A helical minibinder against a cyanovirin-N domain protein

A phenylalanine projects from a strand of the target, a cyanovirin-N domain protein from Nostocales, into a site that it shares with a second phenylalanine, several valines and an arginine. A 72-residue minibinder meets this surface with its second and third helices. Every structure and effect described here is computed, and none is measured.

Target sequence: MKQNLFNVIALLATSTLVGINNPANATPSNYQKSCNNISVFGNVLSANCSRTNGSFNKTSIVLRGIENINGTFKVTDPGKVSNYQFTCQNIRIRGNDLKAACKSRNGTLKWTSTVLQGIENINGVLKYSSSP

Starting binder: QLSPLLRRLRRKVRRAVRRFLRRARRNGGASAAEINRFNQAQERRARRAMKNASREEQDRGWIMLAELLRTV

Computed backbone of the complex, before any changes:
């Protein structure tokens, strides 16, 4: 009888792992609605974001999962620190839209853009959406 | 509070930025291509220094680097 309680606990721990399957970065970022002075340097997004009390906080986040594949931004591994900055130049941000000139396989530069996914302003702090 | 690794990286990048800015002032500025090459060199330095660091330490390092290079 007490062995069934231990099995239930183990199953509950396994069930909590099921929530990790939800893609955290599936939706367009919305931070631009409550942040200003939005800028990017390399793989770092920075902004001045409103807190729930109306004050502003300077905040930064490391962009993840964005690679340059043959001159085009691709979202590949959302857990990996973005590395496009080594093969792209003129990197800029407009709202949630990342743009850069990126090297293709033959060495030519191509303009590319992508809408950043899953980044929110949570009480003045830029964060990736996470499972509850 | 920066780790010993990040304090060393900060020191090296600050020195490199000071040298770059002094040279740029002497030459009447720096081109976009020169700035890009300099920034990418500092990002390669940071990537090498942090390759075995924890995810949290790497994130702090990337943010620190961005702050240091904004003056360039």
């Amino acid at each position: 009888m007490k062995q069934n309680l231990f099995n239930v606990i183990a199953l509950l721990a396994t069930s909590t792992l099921v929530g990790i399957n939800n893609p955290a970065n599936a939706t367009p970022s919305n931070y631009q609605k409550s942040c200003n002075n939005i800028s990017v340097f390399g793989n770092v997004l920075s902004a001045n974001c409103s807190r729930t009390n109306g004050s502003f906080n300077k905040t930064s986040i490391v962009l993840r999962g964005i690679e340059n594949i043959n001159g085009t931004f691709k979202v590949t591994d959302p857990g990996k620190v973005s590395n496009y900055q080594f093969t792209c130049q003129n990197i800029r941000i407009r709202g949630n839209d990342l743009k850069a000139a990126c090297k293709s396989r033959n060495g030519t530069l191509k303009w590319t853009s992508t809408v950043l996914q899953g980044i929110e302003n949570i009480n003045g702090v830029l964060k990736y959406s996470s499972s509850p | 509070q920066l780790s010993p690794l990040l304090r060393r990286l900060r020191r090296k990048v600050r020195r490199a930025v000071r040298r770059f800015l002094r040279r740029a002032r002497r030459n009447g500025g720096a081109s976009a291509a020169e700035i890009n090459r300099f920034n990418q060199a500092q990002e390669r330095r940071a990537r090498r220094a942090m390759k075995n660091a924890s995810r949290e330490e790497q994130d702090r390092g990337w943010i620190m680097l961005a702050e240091l290079l904004r003056t360039v």

All swaps are in the binder, and each mutant is compared with the parent sequence, meaning the best design so far.

The first mutant changes Asn39 to Leu in helix 2, where the asparagine rests on target Phe41. Once this swap is in the sequence, predicted affinity is far lower. Leu39 only grazes target Phe86, and binder Gln40, Glu43 and Arg44 lose contacts with target Gln85 or Phe86, suggesting that the helix shifts.

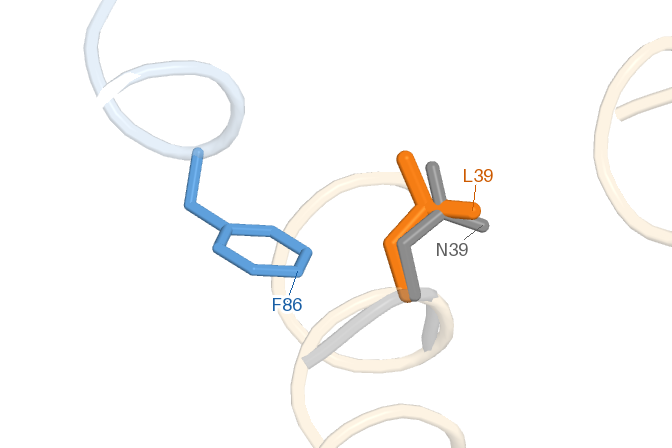
Asn39 to Leu is shown beside target Phe86, with the old side chain gray, the new one orange and the target blue. Here and below, any dashes link polar atoms that lie close in one sampled model; the text follows the consensus of the predictions, so the two can differ.

Gln58 to Thr alters a helix 3 residue with no lasting target contact. Against the parent sequence, modelled binding is stronger, and the swap is kept. Thr58 brushes target Val81 and binder Trp62 gains contact with target Asn43, so the smaller side chain may let the helix settle.

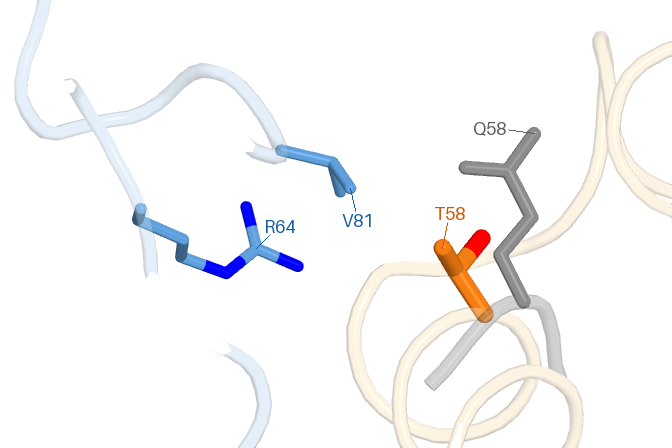
Gln58 to Thr is shown with target Arg64 and Val81.

Asn39 to Leu recurs in this background, where the asparagine only skims target Phe41. Modelling suggests that the binder loses affinity. Leucine now lies against Phe41, but binder Gln40 again loses its hydrogen bond to the backbone of target Gln85, which may outweigh the added packing.

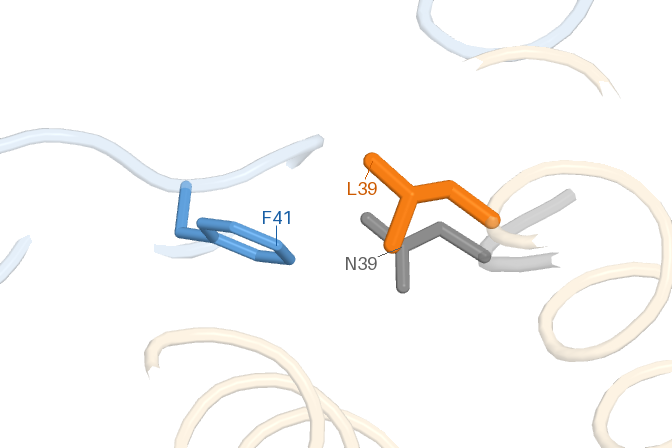
Asn39 to Leu is shown with target Phe41.

Arg47 to Lys and Ala66 to Glu come together. The arginine, in helix 2, leans on target Phe86, and the alanine, in helix 3, on target Phe41 and Val44. Next to the parent sequence, this mutant is predicted to bind far worse. It cannot be placed reliably, perhaps because a carboxylate is costly to bury against nonpolar residues.

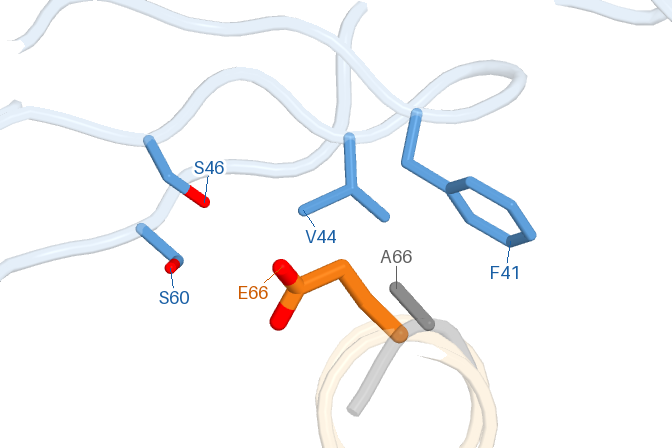
Ala66 to Glu appears with target Phe41 and Val44.

Arg14 to Ala, off the interface in helix 1, accompanies Thr58 to Gln, at the edge of target Val81. With both, the binder likely ranks below the parent sequence. Ala14 makes no steady contact, and the contacts with target Val81 and Asn43 vanish, so undoing the earlier gain probably suffices as an explanation.

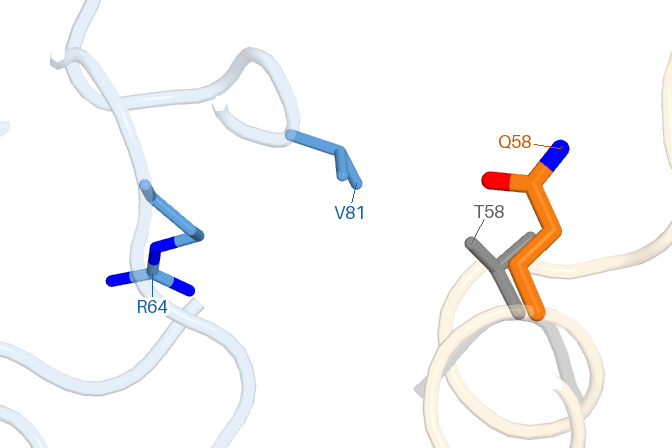
Thr58 to Gln appears with target Arg64 and Val81.

Arg44 to Leu replaces a helix 2 residue lying against target Phe86. With leucine in place, expected affinity is about unchanged, and the parent sequence stays. Leu44 scarcely reaches the ring, which suggests that this contact contributes little.

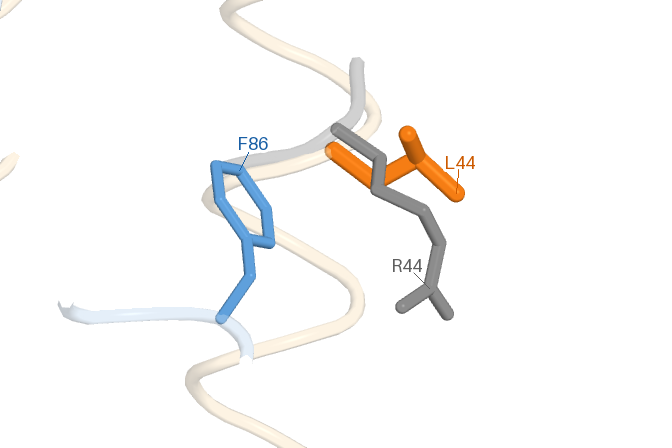
Arg44 to Leu is drawn beside target Phe86.

Thr58 to Ile and Ala66 to Val alter the light touch on target Val81 and the packing against target Phe41 and Val44, respectively. Relative to the parent sequence, computed binding is far weaker. No dependable binding mode emerges. Valine is nonpolar, so if position 66 is responsible, the likely cause is bulk or branching.

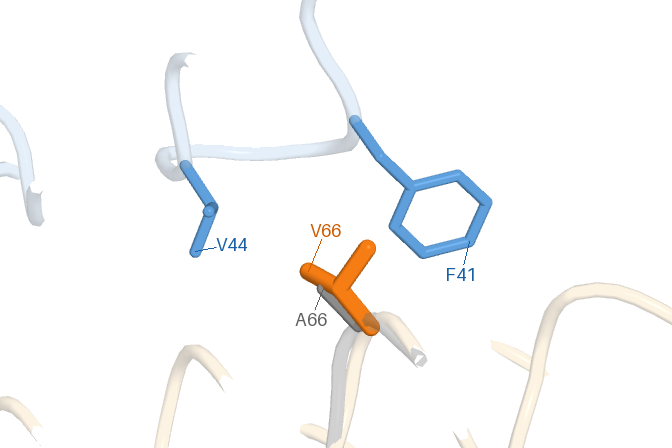
Ala66 to Val is overlaid on the earlier pose near target Phe41 and Val44.

Asn39 to Arg and Glu43 to Arg both fall in helix 2, where the asparagine skims target Phe41 and the glutamate meets target Phe86. Modelling indicates that the binder gains affinity, and both swaps are carried forward. Arg39 lies against Phe41, and Arg43 spans target Gln85 and Phe86. Binder Trp62 trades target Asn43 for Phe86, while binder Ile63 reaches target Val44. Arginine's long chain and flat, charged tip suit aromatic rings, which may explain the gain, although neither swap can be credited alone.

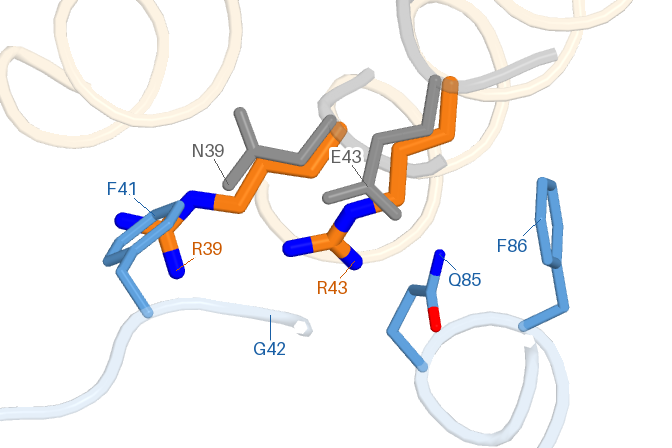
Asn39 to Arg and Glu43 to Arg are shown with target Phe41, Gln85 and Phe86.

Ala66 to Phe and Arg70 to Phe replace helix 3 residues that touch target Val44 and Phe41, respectively. This mutant is predicted to bind far worse than the parent sequence. Both new rings meet Phe41, and Phe66 also meets Val44, but binder Ile63 loses its hold on that valine. A ring at position 66 may prop the helix away from the target.

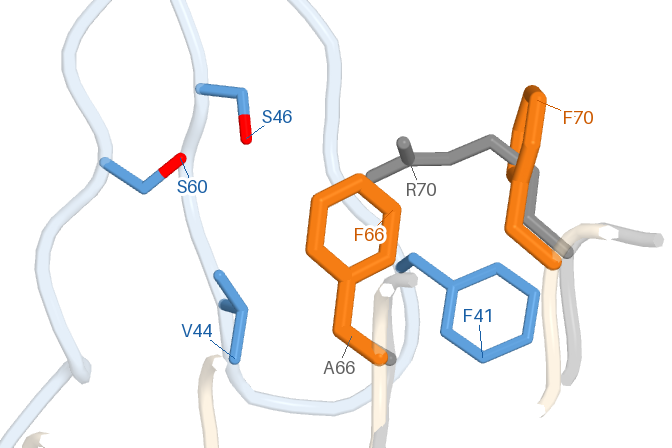
Ala66 to Phe and Arg70 to Phe appear with target Phe41 and Val44.

Arg39 to Asn, on target Phe41, is paired with Trp62 to Tyr, in helix 3 on target Phe86. So altered, the binder is expected to rank below the parent sequence. Asn39 only brushes Phe41, Tyr62 rests on target Val81, and binder Ile63 parts from target Val44. Reduced cover of either phenylalanine could account for the loss.

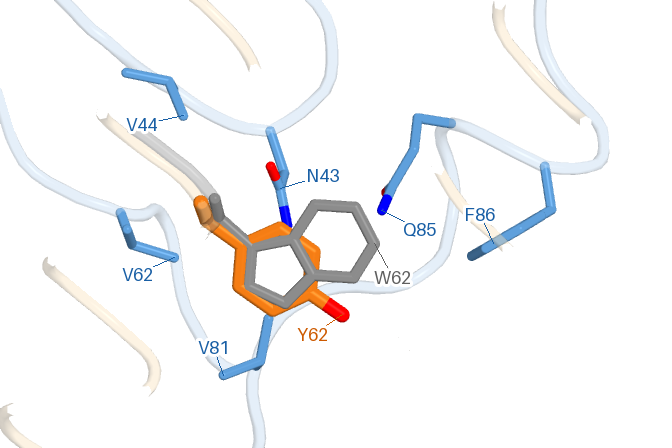
Trp62 to Tyr is drawn among target Val62, Val81 and Phe86.

Arg43 to Lys comes with Ile63 to Tyr. The arginine spans target Gln85 and Phe86, while the isoleucine, in helix 3, nestles against target Val44, Ser60 and Val62. Once both swaps are present, predicted affinity is much lower. The binder's position becomes uncertain, possibly because tyrosine is too large for the space that isoleucine fills.

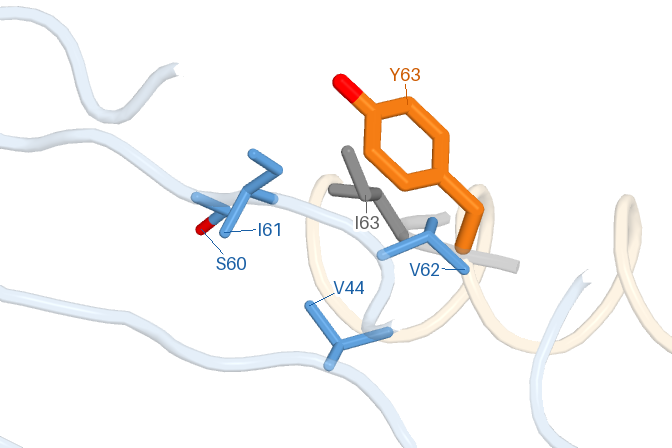
Ile63 to Tyr is shown with target Val44, Ser60 and Val62.

Arg43 to Asn and Ile63 to Gln act on the same contacts. Compared with the parent sequence, modelled binding is far weaker. No trustworthy pose is available to inspect, but asparagine may be too short to cover target Phe86, and glutamine too polar for the target's valines.

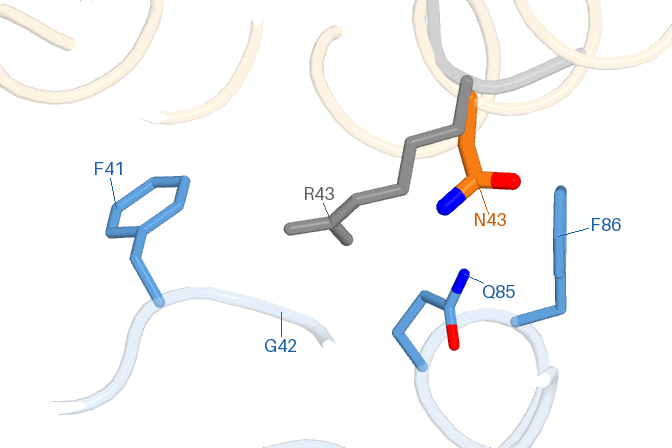
Arg43 to Asn is overlaid on the earlier pose near target Gln85 and Phe86.

Arg55 to Lys joins Ala66 to Leu, the position facing target Val44. Binder Arg55, in helix 3, lies against target Arg64 despite their like charge, and touches target Pro132 while hydrogen bonding to its backbone. Modelling suggests a large loss of affinity. The complex has no reliable arrangement. Crowding at position 66 would fit the other mutants there, although the lysine may contribute.

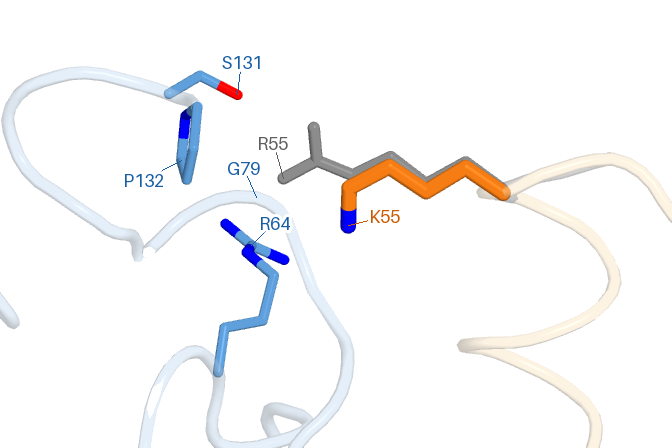
Arg55 to Lys is overlaid on the earlier pose near target Arg64 and Pro132.

Ile63 to Val and Arg70 to Glu change the residue on target Val44, Ser60 and Val62 and the one on target Phe41. Next to the parent sequence, the mutant is predicted to bind worse. Glu70 still meets Phe41, but Val63 keeps only Ser60. The missing methyl group may cost nonpolar packing, and a negative charge may suit the ring less well.

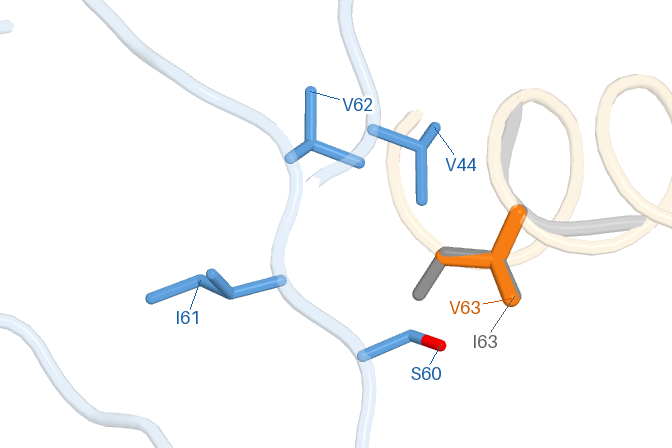
Ile63 to Val appears with target Val44, Ser60 and Val62.

Leu9 to Phe, in helix 1 with no steady target contact, accompanies Arg70 to Lys, on target Phe41. With these swaps, the binder likely ranks above the parent sequence, and both are kept. Phe9 remains off the interface and Lys70 still rests on Phe41, so the contacts do not explain the gain.

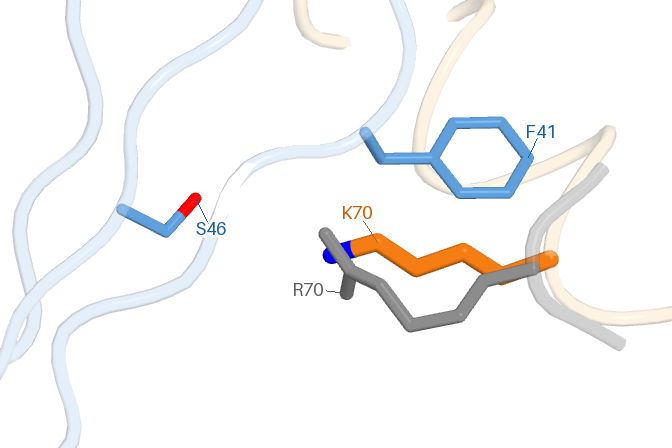
Arg70 to Lys is shown with target Phe41 and Ser46.

Trp62 to Asp replaces a ring that now lies across target Val62 and Val81. Once aspartate is in the sequence, computed affinity is far lower. The binder has no well-defined placement, probably because a short, charged side chain cannot replace a broad nonpolar surface over two valines.

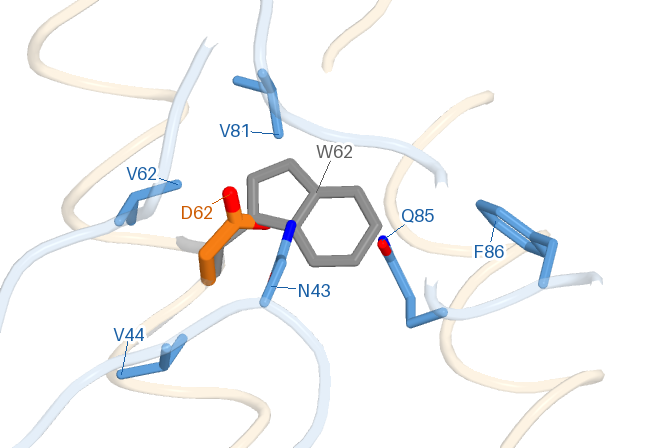
Trp62 to Asp is overlaid on the earlier pose near target Val62 and Val81.

Leu69 to Arg and Lys70 to Arg alter two helix 3 residues that press on target Phe41. Against the parent sequence, predicted binding is far weaker. Neither arginine holds a steady contact, and binder Arg39 also leaves Phe41. Binder Gln40 loses its hydrogen bond to the backbone of target Phe86, binder Trp62 exchanges target Val62 for Asn43, and binder Arg43 gains packing and a backbone hydrogen bond at target Gln85. The new contacts apparently cannot make up for uncovering Phe41.

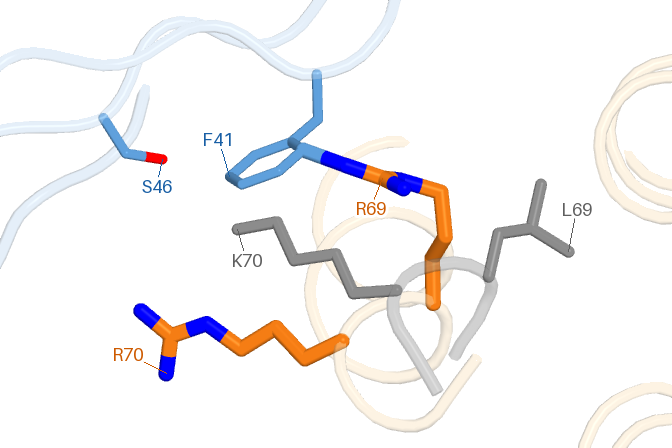
Leu69 to Arg and Lys70 to Arg appear with target Phe41 and Ser46.

The best design overall carries Leu9 to Phe, Asn39 to Arg, Glu43 to Arg, Gln58 to Thr and Arg70 to Lys. Its interface is modelled with confidence, and it is predicted to bind far better than the starting binder.

Final binder: QLSPLLRRFRRKVRRAVRRFLRRARRNGGASAAEINRFRQAQRRRARRAMKNASREETDRGWIMLAELLKTV

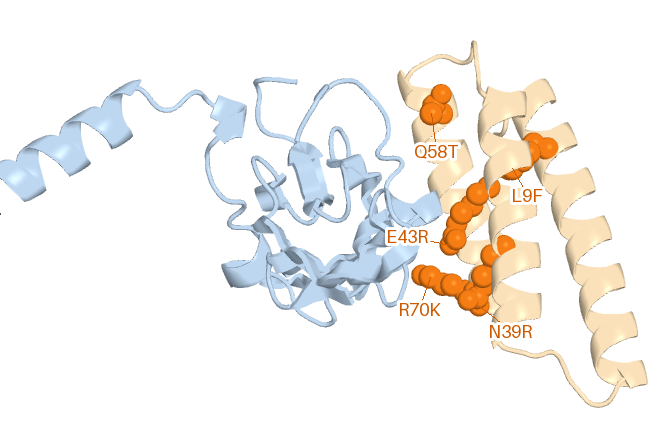
The final complex shows the target in pale blue and the binder in pale orange, with side chains that differ from the start as orange spheres.

The predictions favor a binder that covers both target phenylalanines and the nearby valines. Binder Arg39, Leu69 and Lys70 surround target Phe41, while binder Arg43 and Arg47 lie on target Phe86 and binder Gln40 hydrogen bonds to the backbone there. Over the valines, helix 3 does best with a large aromatic residue at 62, isoleucine at 63 and a small alanine at 66. Beside them, threonine is preferred at 58, and binder Asp59 forms a salt bridge with target Arg64.

The predictions disfavor leucine at binder position 39 and aspartate at 62. They also argue against enlarging position 66, changing the size or polarity of 63, and placing a charge at 69, although these lessons rest on paired swaps and are less certain.